Tuning a nanobody against a BrnT family toxin

The target is a BrnT family toxin from Coriobacteriales, and the sequence used here may be just one domain of the protein. The binder is a nanobody of 113 residues.

Target sequence: MKEDYEFEWDSEKAKTNSHKHGISFPEAETIWDDPQALEVHLVSDPEDRWAIIGRTAKDCYLTAIFTWRDSRIRIISARKSTKKEIDSYEKYQ

Starting nanobody: QVQLVESGGGLVQPGRSLRLSCAASGYTFNRNTMAWYRQAPGKQRELVASISIDGITNYADSVKGRFTISRDNGKNTVYLQMNSLKPEDTAVYYCNVRANGYWGQGTQVTVSS

Backbone model:
Amino acid sequence: MKEDYEFEWDSEKAKTNSHKHGISFPEAETIWDDPQALEVHLVSDPEDRWAIIGRTAKDCYLTAIFTWRDSRIRIISARKSTKKEIDSYEKYQ
Amino acid sequence: QVQLVESGGGLVQPGRSLRLSCAASGYTFNRNTMAWYRQAPGKQRELVASISIDGITNYADSVKGRFTISRDNGKNTVYLQMNSLKPEDTAVYYCNVRANGYWGQGTQVTVSS
């Protein structure tokens, strides 16, 4: 069965991210709906951070950087995926 | 579709061991962190252990040194080896695909004299 996650973020970071990358954090939530999304562990210190690469309905690849807060997903940043990230997404098929 | 089927639960005496298995179907297993959660009656579901696609593991403090998570990507299966079981480990154990929010139906583990 599938359960939708709850999301959170820093409101100032969300504004900066939207200005810089043109991606809102509410839009980035849809990455987690991609059943083929690719998750990559990035760092453990000072906290675990992850990247998730996913495909949107518009045939756009987005990459979000996130961490876990208990059962909630805290979005740190979101942007269009790089070619290298897209290649990784397709390679793990 | 993604399906997760847990097995290996049961009733055991304190100090004994159990090995849980979670068989995954669908294409998401080798792309995501897999996790075990547990939920005791009247309590919230809590993370027990997780393992990334690169094999990086994390454990709840209450199980460190006693439980070991592992994965076999060739079999699309994640395991939880539970040693030195205590009554406090009694719960329904759930397999989970962390990023995508897919859950199994759970397997009961009961540790009782």

The site takes in the target's N-terminal stretch from M1 to Y5, helix residue W32, and a loop that runs through P35 into the strand from L38 to H41. Other strands contribute W50 and W68, and the C-terminal end adds Y89 and Y92. The nanobody meets this surface with its three binding loops, CDR1, CDR2 and CDR3, and part of its framework. Numbering runs sequentially along each chain and follows no antibody scheme.

All the structures and binding effects described here are inferred by computation, not observed in experiments. Each variant adds one mutation to the reference, meaning the best design so far, and is compared with it. The starting nanobody is the first reference.

1. What does R98Y do in CDR3, where arginine rests against target W68 and hydrogen-bonds through its backbone to target Y5? Prediction: The mutation is expected to reduce affinity, so R98 stays. No reliable binding arrangement emerges, leaving no new contacts to interpret. A rigid ring may be a poor substitute for a long, flexible, positively charged side chain.

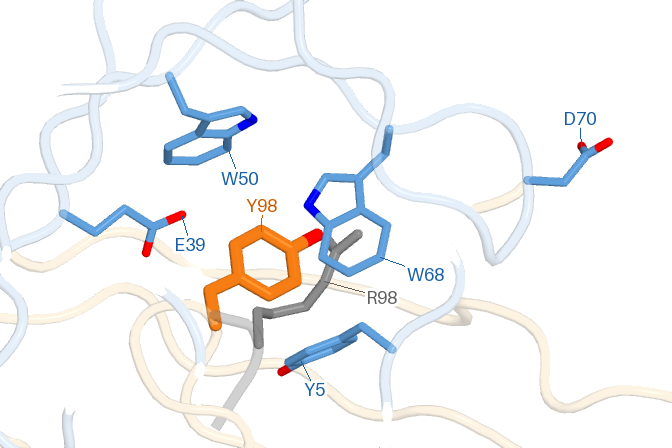
Close-up of R98Y, with the old side chain in gray, the new one in orange, and target residues including Y5, W68 and D70 in blue. The close-ups each come from a single predicted structure, whose polar contacts are dashed; the description keeps to bonds found in a majority of the models.

2. How does Y102V fare, shrinking a CDR3 tyrosine that lies against target K2? Prediction: Affinity is expected to stay about the same, and the reference keeps Y102. Valine only grazes target M1 and K2, and binder N100 loses its hydrogen bonds to target K2 and D34. These contacts appear to contribute little in this setting.

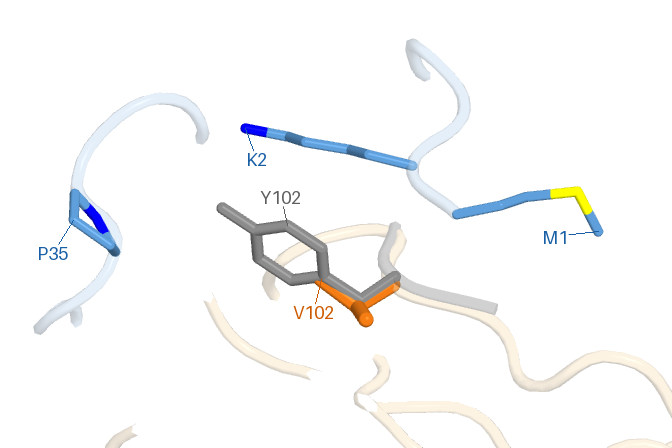
Y102V shown with target M1, K2 and P35.

3. CDR3 residue N96 makes only faint contact with target Y5, so what follows from N96I? Prediction: No real change in affinity is expected, and the mutation is not carried forward. Isoleucine touches Y5 just as lightly, while the backbone of binder G101 loses its hydrogen bond to that tyrosine. The more hydrophobic side chain seems to find little to cover.

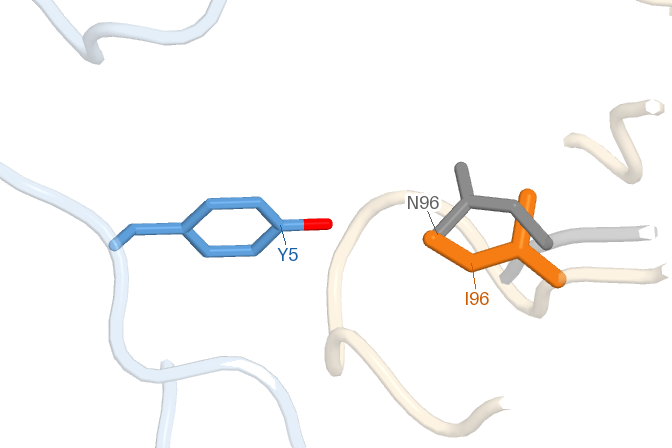
N96I beside target Y5.

4. What happens when R98G removes the CDR3 side chain that leans on target W68? Prediction: This variant is expected to have reduced affinity and is set aside. It cannot be placed on the target with confidence. Glycine offers nothing to lay against the tryptophan, and its flexibility may also loosen the backbone that bonds to target Y5.

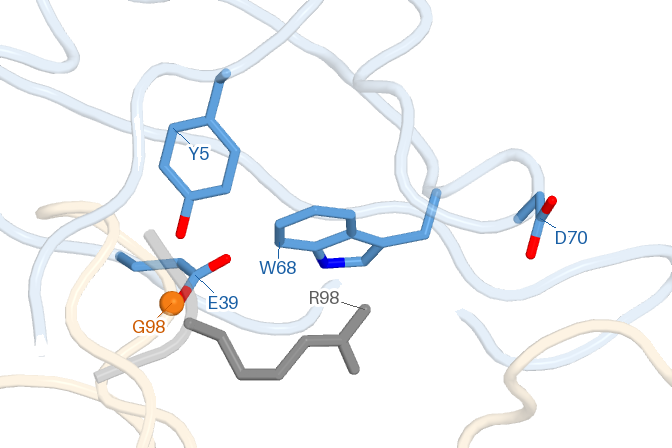
R98G with target Y5, E39, W68 and D70.

5. How does R98L compare, putting leucine where arginine meets target W68 and Y5? Prediction: Leucine is expected to reduce affinity, and R98 remains. The bound arrangement is again uncertain. With aromatic, minimal and aliphatic replacements all falling short, the position probably depends on arginine's reach or charge; its flat, cationic tip is generally well suited to tryptophan rings.

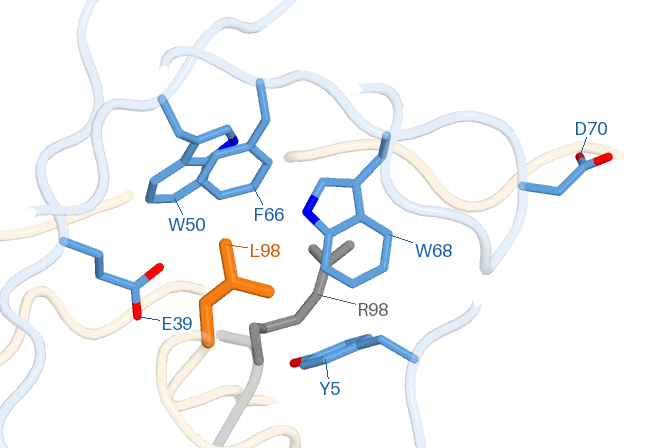
R98L among target residues including Y5, W50, F66 and W68.

6. What is the effect of G101R, at a CDR3 glycine whose backbone hydrogen-bonds to the backbone of target E3 and to target Y5? Prediction: Reduced affinity is expected, so glycine stays. The variant has no dependable placement on the target. Acidic target residues lie nearby, but a large side chain may be hard to fit where the two backbones come so close.

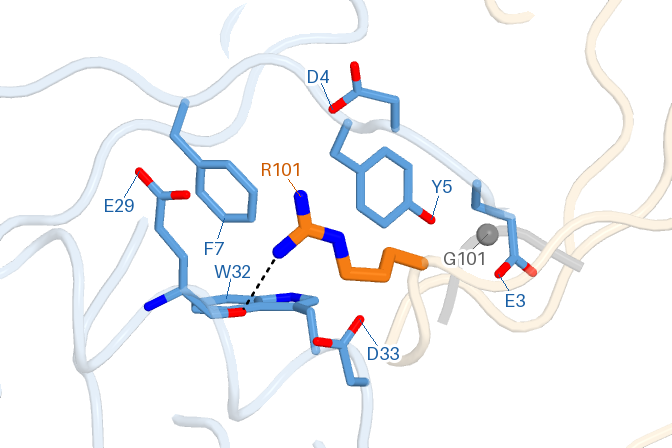
G101R with target residues including E3, D4, Y5 and W32.

7. What about G101V, which puts a shorter, uncharged side chain on the glycine bonded to target E3 and Y5? Prediction: Valine is also expected to reduce affinity and is dropped. No convincing complex is obtained. Valine branches right next to the backbone, so it may crowd the target or resist a loop shape that glycine adopts easily.

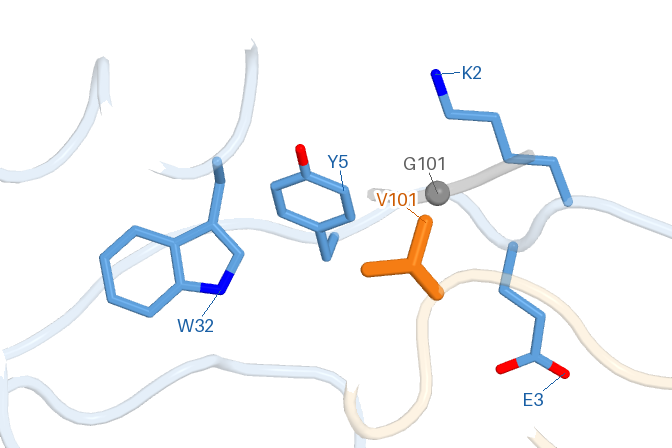
G101V alongside target K2, E3, Y5 and W32.

8. In CDR2, I53 just brushes target E39; what does I53L change? Prediction: The swap is expected to leave affinity essentially level, and the reference retains I53. Leucine settles against target Y92. The two side chains have the same size and similar hydrophobicity, so moving the branch may simply trade one modest contact for another.

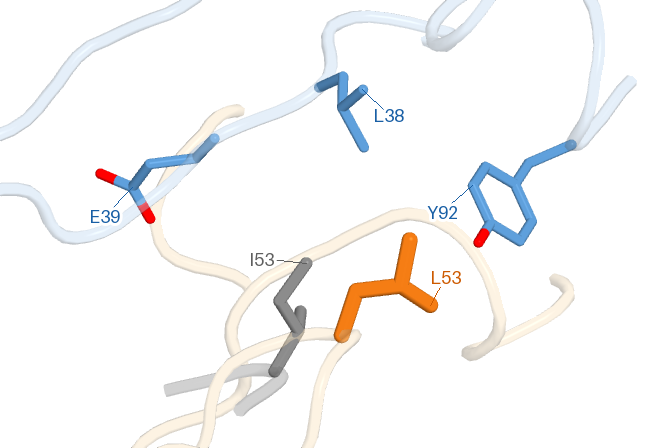
I53L with target L38, E39 and Y92.

9. What comes of N32H, at a CDR1 asparagine in light contact with target A37 and E39? Prediction: Histidine is expected to reduce affinity, so N32 is retained. The variant yields no trustworthy bound structure, and contacts cannot explain the loss. One possibility is that the ring disturbs binder neighbors R31 and T33, which both hydrogen-bond to target E39.

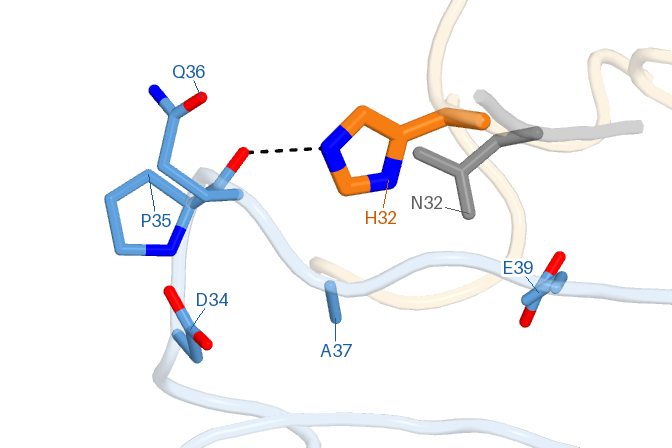
N32H near target residues including Q36, A37 and E39.

10. How does N100L play out in CDR3, where asparagine bonds through its side chain to the backbone of target D34 and through its own backbone to target K2? Prediction: The mutation is expected to enhance affinity greatly, and this variant becomes the reference. Leucine keeps the backbone bond to K2, gives up the bond to D34, and nestles against target W32 and P35. Covering those nonpolar rings is probably worth much more than a hydrogen bond that water could also supply.

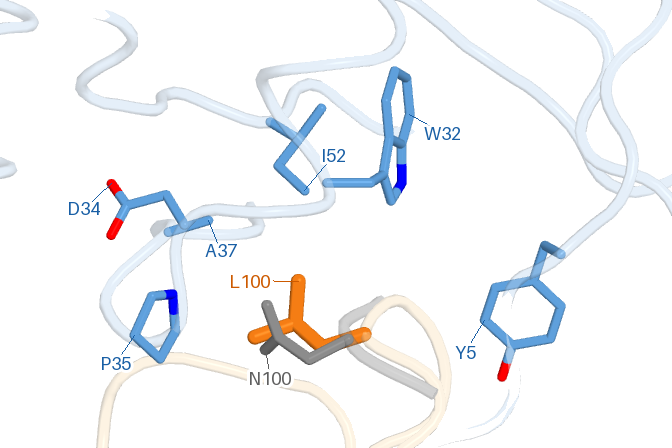
N100L with target residues including W32, D34 and P35.

11. With L100 in place, what does G101P do to the glycine whose backbone bonds to target E3 and Y5? Prediction: A reduction in affinity is expected, leaving the reference unchanged. Proline keeps the E3 backbone bond and presses against target K2 and Y5. The backbones of binder V97 and L100 gain bonds to Y5, but L100 loses its bond to K2. The rigid ring may force a rearrangement that costs more than the new contacts return.

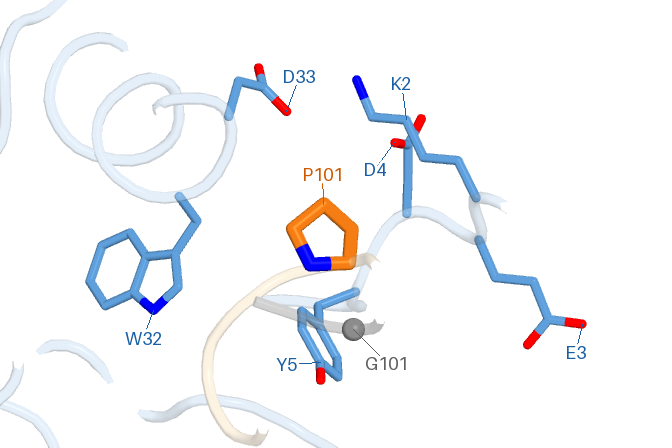
G101P among target residues including K2, E3 and Y5.

12. Binder L100 sits against target W32 and P35, so how does L100F compare? Prediction: Phenylalanine is expected to reduce affinity, and leucine stays. The backbone bond to target K2 survives, but the close fit with W32 and P35 disappears, as does the contact between binder A99 and target E39. Hydrophobicity alone seems insufficient: a broad, flat ring may be the wrong shape for this patch.

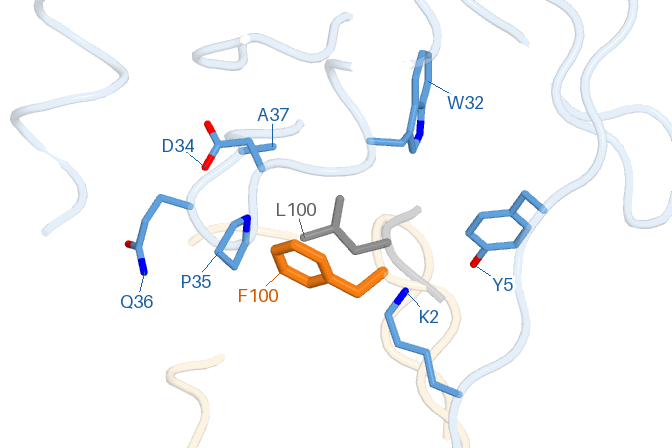
L100F with target residues including K2, W32 and P35.

13. What if L100I instead shifts the branch point of the side chain touching target W32 and P35? Prediction: Expected affinity is about the same, so the reference keeps L100. Isoleucine preserves both contacts and the backbone bond to target K2, while binder S52 comes up against target W50. The patch appears to suit a medium-sized aliphatic residue with either branching pattern.

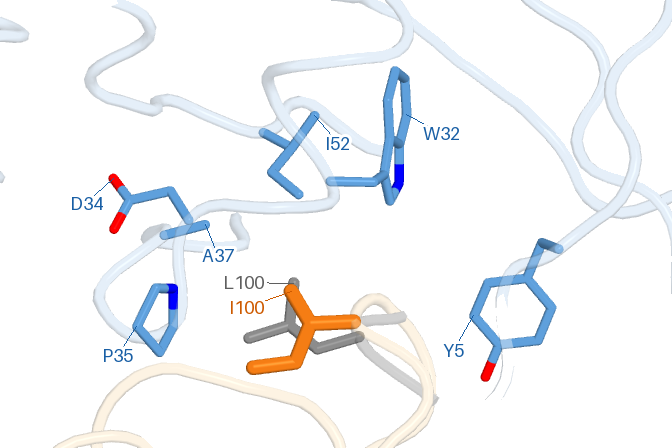
L100I beside target residues including W32, P35 and A37.

14. How is G101S received, adding a small polar side chain to the glycine that bonds to target E3 and Y5? Prediction: Serine is expected to make little difference to affinity and is not adopted. It keeps those backbone bonds, adds a side-chain bond to the E3 backbone, and lies against Y5. Binder W103 gains a bond to target E3 and binder S52 meets target W50, while binder A99 parts from target E39. Serine seems small enough to fit, though its extra contacts bring no net benefit.

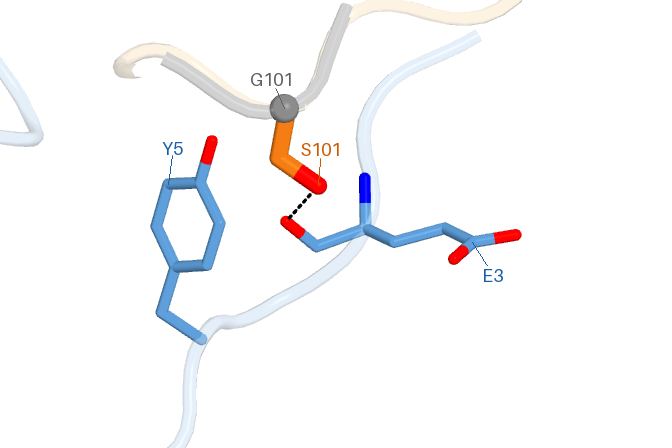
G101S with target E3 and Y5.

15. What does N58I do at a CDR2 position that has no consistent contact with the target? Prediction: Enhanced affinity is expected, and N58I joins N100L in the reference. Isoleucine rests against target D48 and W50. Binder T33 gains a hydrogen bond to W50, while binder G101 loses its backbone bond to target Y5. The likely benefit is new nonpolar contact with the tryptophan, extending the interface to a previously idle position.

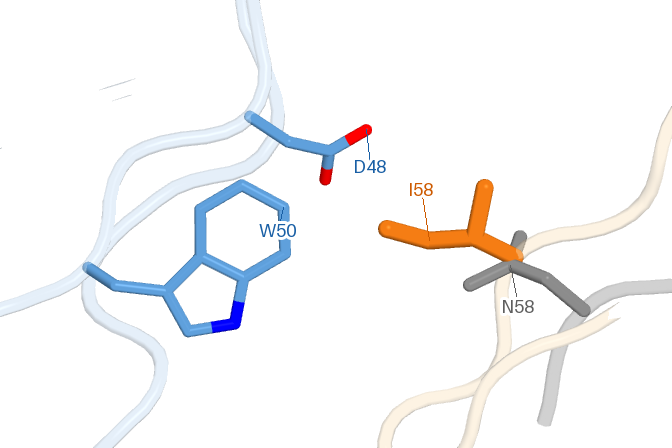
N58I next to target D48 and W50.

16. On this reference, what results from G101Y, at the glycine still paired backbone to backbone with target E3? Prediction: Tyrosine is expected to reduce affinity sharply, and G101 stays. The backbone bond persists and the new residue lies along target E3, D4 and Y5, so the contacts alone do not explain the drop. Accommodating the ring may strain the loop or the target's N-terminus, consistent with serine being the only tolerated replacement among those tried.

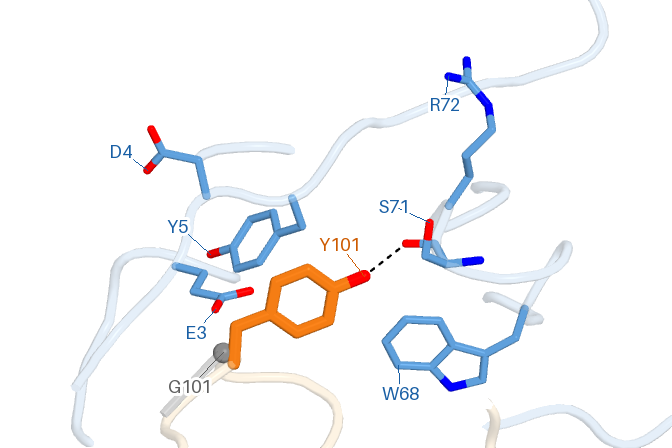
G101Y with target residues including E3, D4, Y5 and W68.

17. What is the effect of Y27N in CDR1, where tyrosine starts out against target P35 but only skims it in the current reference? Prediction: The mutation is expected to enhance affinity and is carried into the reference. Asparagine makes only glancing contact with target Q36, which does not account for the gain. Replacing a bulky, underused ring may let CDR1 settle more comfortably, but that is conjecture.

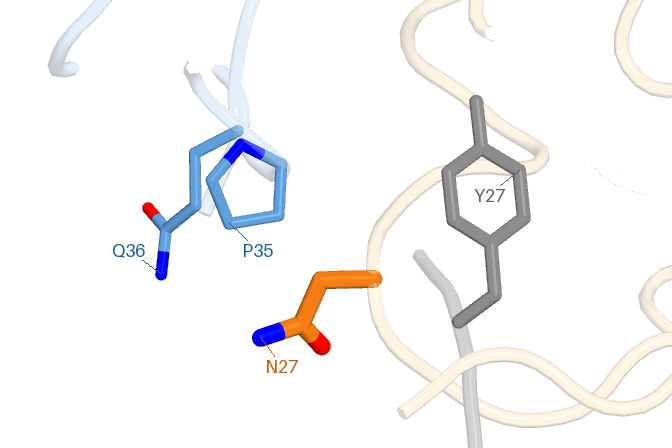
Y27N with target P35 and Q36.

The best design overall combines Y27N, N58I and N100L. It is expected to have far higher affinity than the starting nanobody, and its interface is predicted with confidence.

Final nanobody: QVQLVESGGGLVQPGRSLRLSCAASGNTFNRNTMAWYRQAPGKQRELVASISIDGITIYADSVKGRFTISRDNGKNTVYLQMNSLKPEDTAVYYCNVRALGYWGQGTQVTVSS

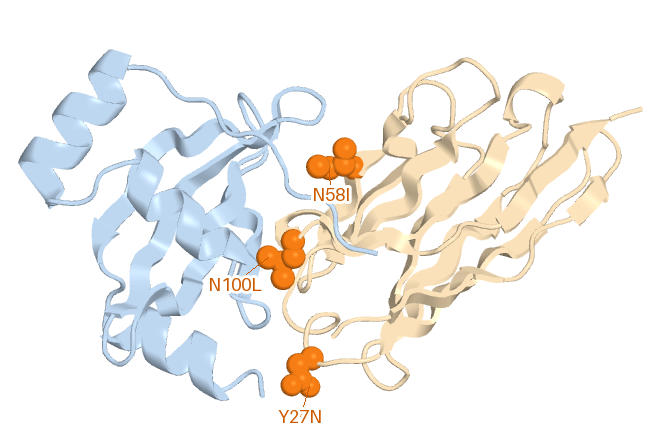
The whole final complex, with the target in pale blue, the binder in pale orange, and the side chains that differ from the start as orange spheres.

For this target, the predictions favor medium-sized aliphatic side chains against two of its tryptophans. Leucine or isoleucine at binder position 100 covers target W32, and isoleucine at position 58 reaches target W50 and D48. Beside target W68, the preference is for arginine at binder position 98. At the lightly engaged position 27, asparagine is favored over tyrosine, for reasons the contacts leave open.

Hydrogen bonds, many involving the backbone, carry much of the remaining modelled interface. Binder R31, N32 and T33 hold the target stretch from Q36 to E39, with R31 also bonding to the backbone of target Y89 and Y92. The backbones of binder R98, L100, G101 and W103 secure the target's N-terminus, and binder R45 forms a salt bridge with target E3. R31, T33, R45 and W103 are never mutated here, so their importance is inferred from structure alone.

The predictions favor keeping binder position 101 as small as glycine or serine, avoiding arginine, valine, proline and especially tyrosine. They also argue against phenylalanine at 100, histidine at 32, and tyrosine, glycine or leucine at 98. Extra contacts do not by themselves raise predicted affinity: the favored binder covers the target's nonpolar patches with side chains of matching shape and leaves room where the backbones pair.